The starting design was a 67-residue minibinder modelled against a PBECR4 domain-containing protein from Vagococcus carniphilus.

Target sequence: MCNLLDVVNEFDNKYNGKRFVCHTAYTPVSLFTIKFDNKQLPHLLGLHKIYKSNPAVILDEIITGKITNEKVKRHKNYGYIKDRFSCCLFLNQIFDNDDKMLVYISEIDKRNTMKLDIAFYESLSNKKYVLGLRKISEDTYAPTTFYSVKSNRKEFTNSKRVQINKIDLID

Starting binder sequence: MKVTLEPGVDEDGEPYVQFIFTNEETGKTHSFEIYVPSPEDLTDDDFEMAIDLYMDAGYLEEHEEEL

The predicted pose of the binder on its target:
């Protein structure tokens, strides 16, 4: 299990306040930006299923040792979120590699209320994960959802599968 | 929380089961489809995943301003 303090520190160092510009050959979404902010991390980790505090408080309590892996493991909802602690490993797979990544562009989904406009759907350590993005402005998206796929089912069968050709970091 | 399962077929002819979760106190709903031929083909993992996503959807709806 990844240490929560290490995850928070890594996200703060590598992602917080950063924008990543992704380039594709798919004309309707030839360029899109992912904007990361520390306040996104607690719900990407699923901690909203355990703690009612706002994200800034949850982050502070992890940093000060009031929230620990040991305390989280005792909660009845731990099983739902334990895989999400690989969040930074998944992000590193996308942004540290030279390998081109696939994204899935959601076209229409009135039967699914997750509102994932763009998704990464990839394997990590023998599990499949989804990082879902929602549009927050014209070409900019925020990560809103990170979860492991627990069912052995096809995902994103009605989505346009698009390869990212290049990712640029903008400070 | 109340869950309703509605089988269907998408535009490409692929069968699915739509999970419809209703908050009994507010009447608000969230829904997700899982691609299986019928409700009888759903597994415990399918239900676990649907419940997990329901909790996420509820949180995001209440906190859209924090994105």
């Amino acid at each position: 299990m990844c240490n929560l303090l290490d995850v928070v520190n890594e996200f703060d160092n590598k992602y917080n306040g950063k924008r990543f510009v992704c380039h594709t050959a798919y004309t309707p979404v030839s360029l899109f930006t992912i904007k990361f902010d520390n306040k996104q991390l607690p719900h990407l980790l699923g901690l909203h299923k355990i703690y009612k505090s706002n994200p800034a408080v949850i982050l502070d309590e992890i940093i000060t040792g009031k929230i620990t892996n040991e305390k989280v493991k005792r909660h009845k909802n731990y099983g739902y979120i334990k895989d999400r602690f690989s969040c930074c490993l998944f992000l590193n797979q996308i942004f540290d590699n030279d390998d081109k990544m696939l994204v899935y562009i959601s076209e229409i989904d009135k039967r699914n209320t997750m509102k994932l406009d763009i998704a990464f759907y990839e394997s990590l350590s023998n599990k499949k994960y989804v990082l879902g993005l929602r549009k927050i402005s014209e070409d900019t998206y925020a990560p809103t959802t990170f979860y492991s796929v627990k069912s052995n089912r096809k995902e994103f069968t009605n989505s346009k599968r698009v390869q990212i050709n290049k990712i640029d970091l903008i400070d | 929380m109340k869950v309703t399962l509605e089988p269907g077929v998408d535009e490409d002819g692929e069968p699915y089961v739509q999970f419809i979760f209703t908050n009994e106190e507010t009447g608000k709903t969230h829904s997700f489809e899982i691609y299986v031929p019928s409700p009888e083909d759903l597994t415990d993992d399918d239900f676990e995943m649907a419940i997990d996503l329901y909790m996420d959807a509820g949180y995001l709806e209440e906190h859209e301003e924090e994105l």

The binder's helix lay across target H43, H48, K49, Y80, R84 and Y147, its third strand met target T113 and M114, and its tail reached target R134 and T144. All structures and binding changes described here were computed, and none was observed experimentally. Each mutant was built on the best design so far, the incumbent, and compared with it. Mutated residues belong to the binder, and their contact partners to the target.

The first mutant combined K28→R, H30→Y and M49→E. K28 had no steady partner, H30 grazed target T113, and helical M49 rested on Y147 and V149. With these mutations introduced, predicted affinity held roughly steady, and the incumbent stayed. E49 hydrogen-bonded to the target K150 backbone, while binder F32 lost target M114, so gains and losses may have cancelled.

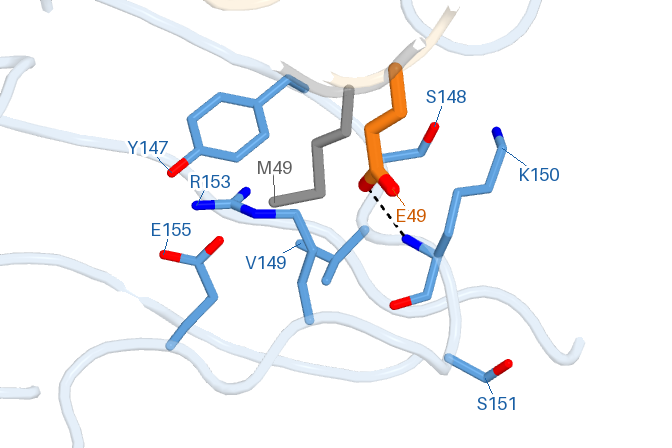
M49→E beside target Y147, V149, K150 and R153, with the old side chain gray, the new one orange and target residues blue. Only one of the repeated predictions is pictured each time, with dashes for its possible hydrogen bonds; only those that persist from model to model count as bonds in the text.

Next came D45→T, D56→S and E66→V. D45 brushed target K150 and S151, E66 lacked a steady partner, and helical D56 hydrogen-bonded to H48 and formed salt bridges with K49 and R84. Predicted binding was far weaker than the incumbent's. No reliable pose emerged, but serine could not have preserved the D56 salt bridges, a plausible cause.

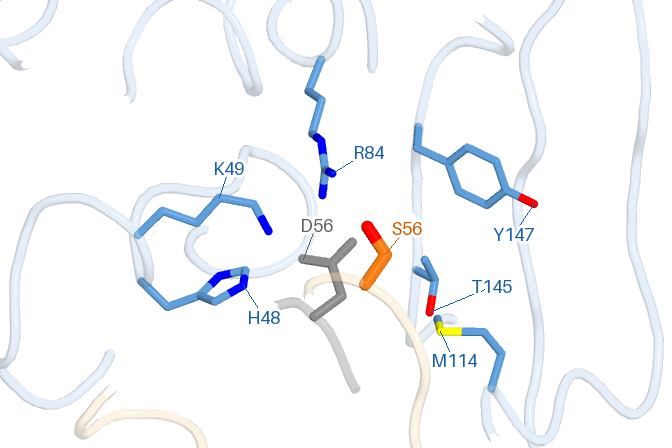
D56→S, overlaid on the incumbent's pose, with target H48, K49 and R84.

D46→E, M55→G and L60→I all lay in the helix. D46 hydrogen-bonded to target S151, M55 lay against K49 and Y80, and L60 against H43, R134 and T144. The mutant showed greatly reduced binding in the model and could not be placed with confidence. Glycine removes side-chain packing and favors helices poorly, although the other mutations may have contributed.

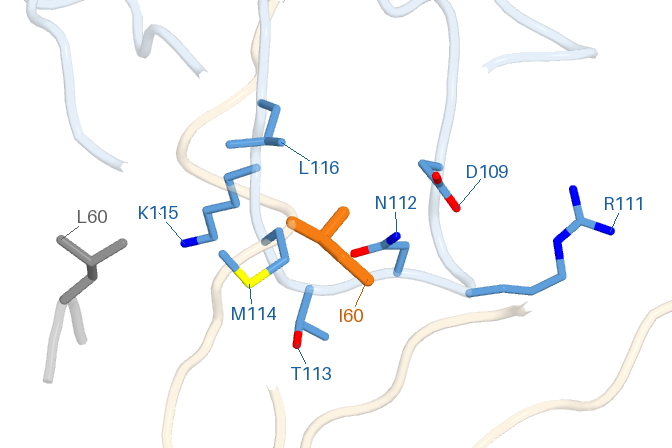
L60→I, overlaid on the incumbent's pose, with target R111, T113, M114 and K115.

T29→I and S31→P, in the third strand, accompanied M49→E. T29 had no steady partner, S31 made backbone hydrogen bonds with target T113, and M49 covered Y147 and V149. This mutant was expected to bind more tightly and became the incumbent. E49 formed a salt bridge with target R153 and hydrogen bonds with S151 and the K150 backbone, while P31 kept a backbone bond to T113. An acid suits this basic loop, but M49→E had also appeared in a neutral mutant, so its effect probably depended on its companions.

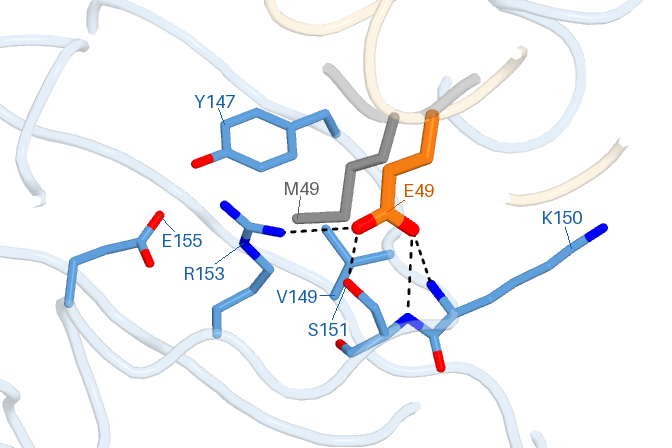
M49→E with target V149, K150, S151 and R153.

D12→E and E64→M altered loop residues, of which D12 paired with target K154 and E64 now only grazed R134. The prediction was that they greatly weakened binding. M64 settled against target R134 and T144, but E12 had no steady partner. The longer acid may have been poorly placed to reach K154.

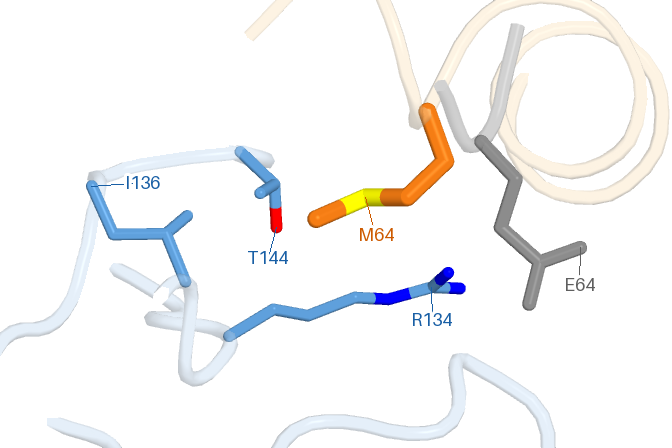
E64→M with target R134, I136 and T144.

E11→Q, E49→D and E64→F followed. E11 formed a salt bridge with target R111, E49 engaged V149, K150, S151 and R153, and E64 skimmed R134. With these substitutions, computed affinity fell sharply. Q11 lost its salt bridge, and D49 kept R153 but lost the hydrogen bonds, perhaps being too short. New packing of F64 on target R134, I136 and T144 evidently did not compensate.

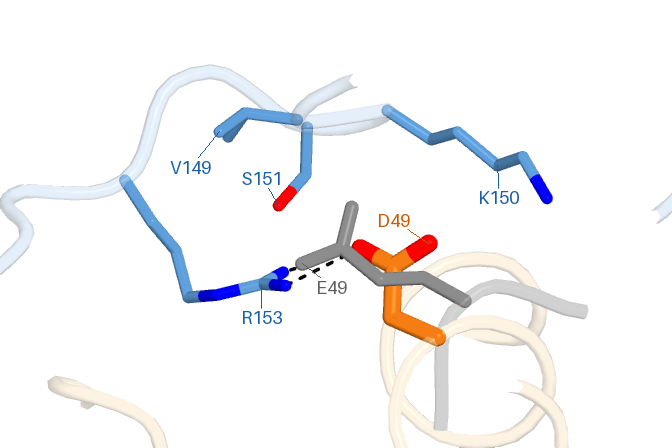
E49→D with target V149, K150, S151 and R153.

Another mutant carried E14→M, F32→Y and M55→R. Strand residue E14 paired with target K154, F32 lay on T113 and M114, and M55 on K49 and Y80. The model suggested far weaker binding than the incumbent's and gave no dependable pose. Removing an acid near target K154 and adding a positive charge near target K49 could both have been costly.

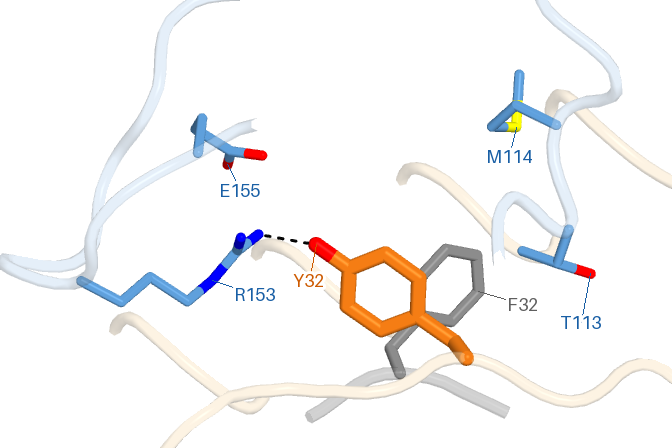
F32→Y with target T113, M114 and R153.

E14→S, F32→L and E49→K replaced the residues contacting, respectively, target K154, the T113–M114 segment and the region from V149 to R153. The mutant showed much reduced predicted binding. S14 lost K154, L32 retained only T113, and K49 of the binder bonded only to the target S148 backbone. Charge reversal beside target R153 was probably unfavorable, though it was not tested alone.

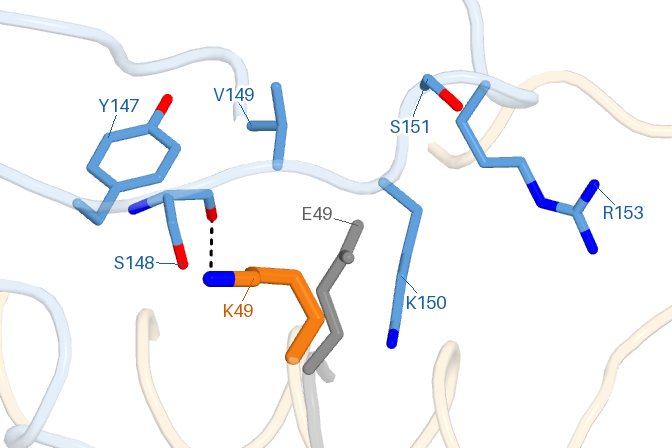
E49→K with target S148, K150, S151 and R153.

L53→I and Y59→L changed the helical face, where L53 sat against target M114 and Y147, and Y59 against H43 and H48. This mutant was expected to bind far more weakly, and its placement was uncertain. Both replacements were hydrophobic, suggesting that shape mattered: isoleucine branches near the backbone, and leucine offers the histidines no ring.

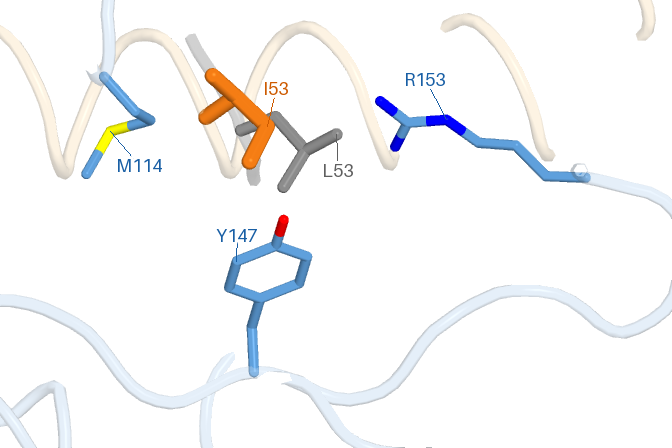
L53→I with target M114, Y147 and R153.

P31→K, E48→K and L53→Q were then combined. P31 had a backbone bond to target T113, E48 leaned on Y80, and L53 on M114 and Y147. By the model's estimate, they severely weakened binding. With no trustworthy pose, the likely reasons were added positive charge facing a basic target and a polar amide in a hydrophobic patch.

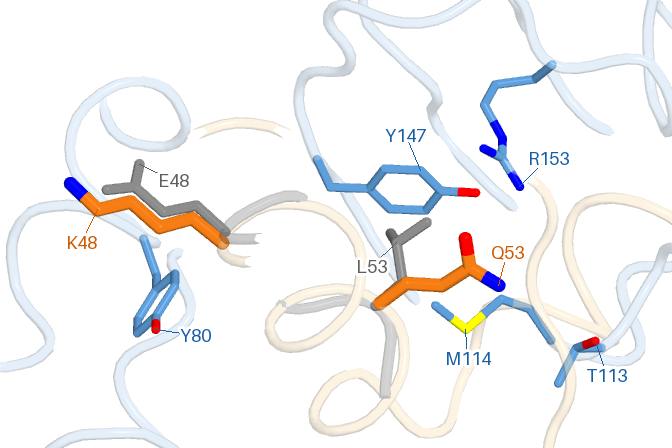
L53→Q and E48→K, overlaid on the incumbent's pose, with target Y80, M114 and Y147.

E14→D, H30→Y and E61→D came next. E14 paired with target K154, H30 scarcely reached T113, and helical E61 had no steady partner. With these mutations, predicted affinity rose, and all were carried forward. D14 added packing to its K154 salt bridge, Y30 lay on T113, and D61 paired with K115. The shorter acids may have fitted these lysines better. Y30 had made no steady contact in the first mutant, and no mutation could be credited separately.

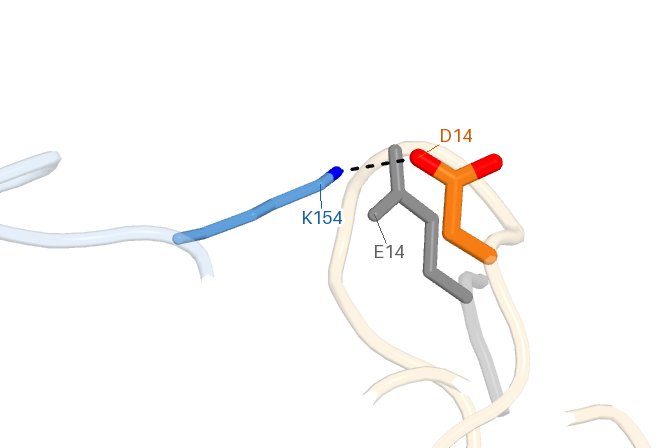
E14→D with target K154.

D14→E and P31→F altered residues that packed against target K154 and T113, respectively, besides bonding to them. The mutant was predicted to show weaker binding than the incumbent. Both bonds survived, but the packing went, and binder D12 lost its salt bridge to target K154. This was consistent with a snugger fit for aspartate and proline.

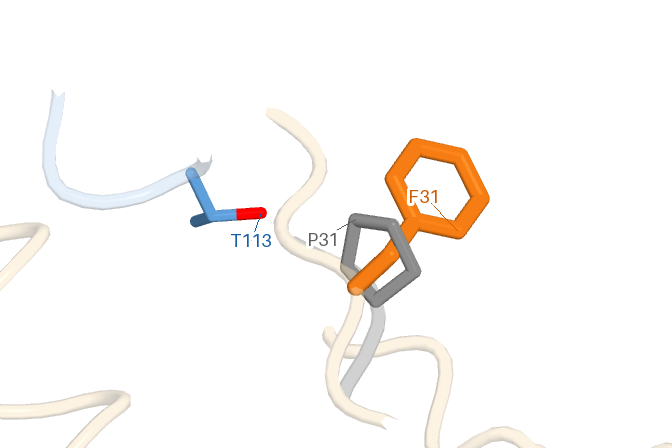
P31→F with target T113.

In the mutant bearing G8→K, V36→A and L67→Q, only the terminal L67 had steady partners, target R134 and T144. It showed greatly reduced computed binding. Q67 kept both partners, while binder D14, Y35 and L53 lost contacts with target N152–K154. These changes did not readily explain so large a drop.

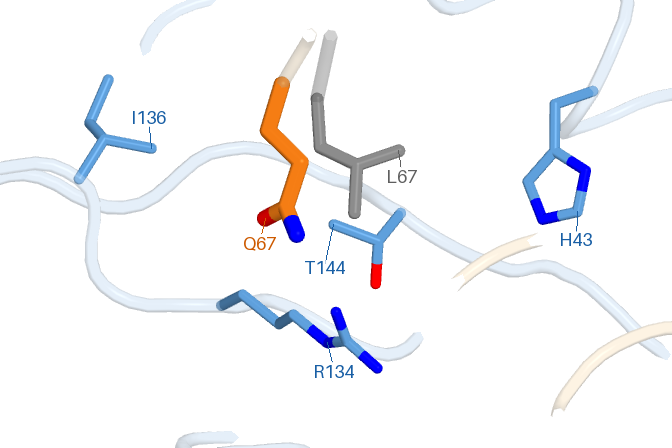
L67→Q with target H43, R134, I136 and T144.

D10→Y and E33→Q replaced strand residues. D10 paired with target K154, while E33 paired with R111 and made a backbone bond to R153. Relative to the incumbent, the mutant was expected to bind much more weakly. Y10 and Q33 still touched K154 and R111, respectively, but without salt bridges, suggesting that packing could not replace charge here.

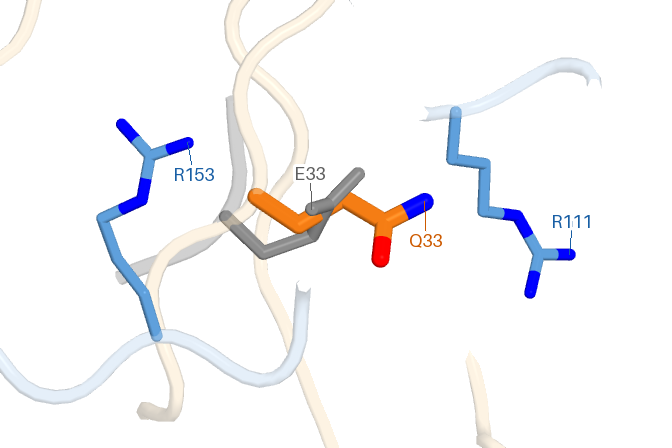
E33→Q with target R111 and R153.

P39→I and D45→V were joined with L67→Q. Loop residue P39 had no steady partner, D45 grazed target S151, and L67 lay on R134 and T144. These mutations were estimated to weaken binding greatly, and no convincing pose was found. The old contacts gave little explanation, although L67→Q was shared with an earlier unfavorable mutant.

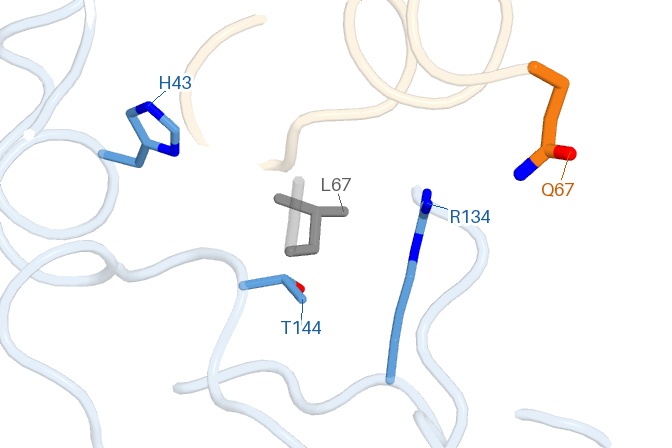
L67→Q, overlaid on the incumbent's pose, with target H43, R134 and T144.

Y54→F and G58→A changed helical residues without steady target contacts. With them introduced, modelled affinity rose, and this mutant became the incumbent. Neither new residue touched the target steadily, but binder E11 and D45 gained salt bridges to target R111 and K150, while binder Y35 lost its bonds to target N152. The benefit was presumably indirect, perhaps because alanine steadied the helix or phenylalanine suited the binder's own packing.

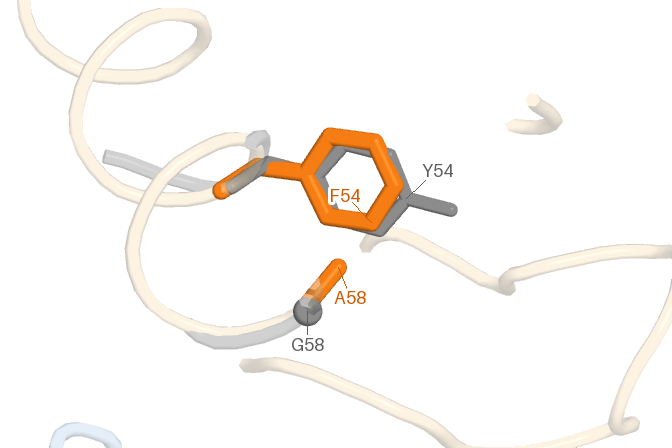
Y54→F and G58→A, with no target residue near enough to be drawn.

E11→S was combined with Y59→K and L60→K. E11 engaged target R111 and N158, Y59 covered H43 and H48, and L60 met R134, T144 and T145. Predicted binding was far weaker than the incumbent's, with no credible pose. The mutations probably sacrificed both a salt bridge and helical packing, while bringing positive charge toward target R134.

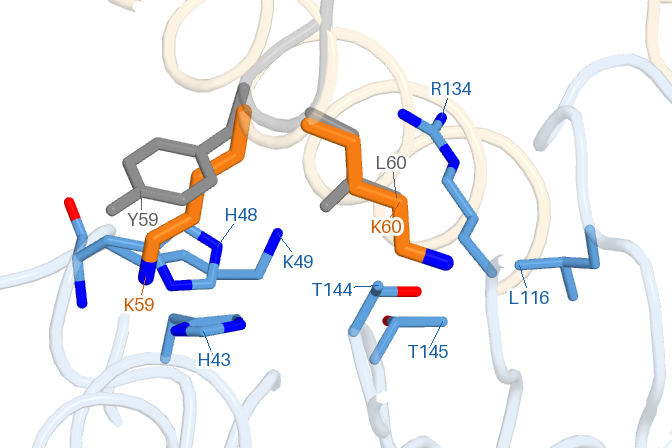
L60→K and Y59→K, overlaid on the incumbent's pose, with target H43, H48, R134 and T144.

The best design overall carried E14→D, T29→I, H30→Y, S31→P, M49→E, Y54→F, G58→A and E61→D. It was predicted to bind far better than the starting design, with a confidently modelled interface.

Final binder sequence: MKVTLEPGVDEDGDPYVQFIFTNEETGKIYPFEIYVPSPEDLTDDDFEEAIDLFMDAAYLDEHEEEL

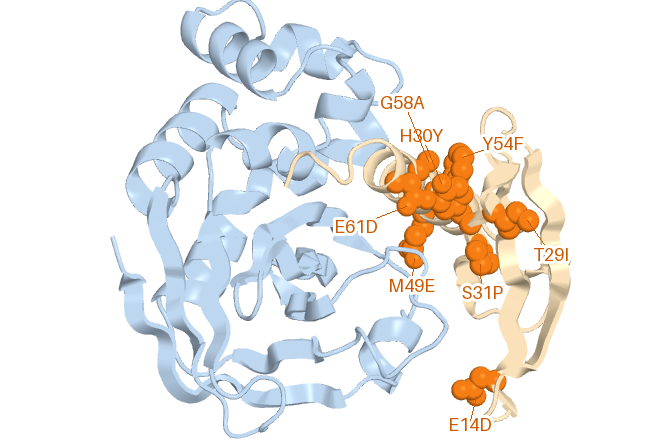
The final complex, with the target pale blue, the binder pale orange and side chains differing from the start as orange spheres.

Overall, the predictions favored an acidic binder with well-fitted hydrophobic residues, although combined mutations left individual contributions uncertain. On the helix, binder D52 and D56 met target K49 and R84, E49 reached S151 and R153, and D45 and D61 paired with K150 and K115. Binder D10, D12 and D14 surrounded target K154, with E11 and E33 at R111. Acid length appeared to matter, with aspartate favored at positions 12, 14 and 61 and glutamate at 49.

The favored packing placed binder Y30, P31 and F32 on target T113, L53 on M114 and Y147, I51 and M55 on Y80, Y59 on H43 and H48, and L60 and L67 on R134 and T144. Away from the interface, F54 and A58 were favored as a pair. The predictions argued against neutralizing the paired acids, adding lysine or arginine to the binding face, and shrinking or reshaping its hydrophobic side chains.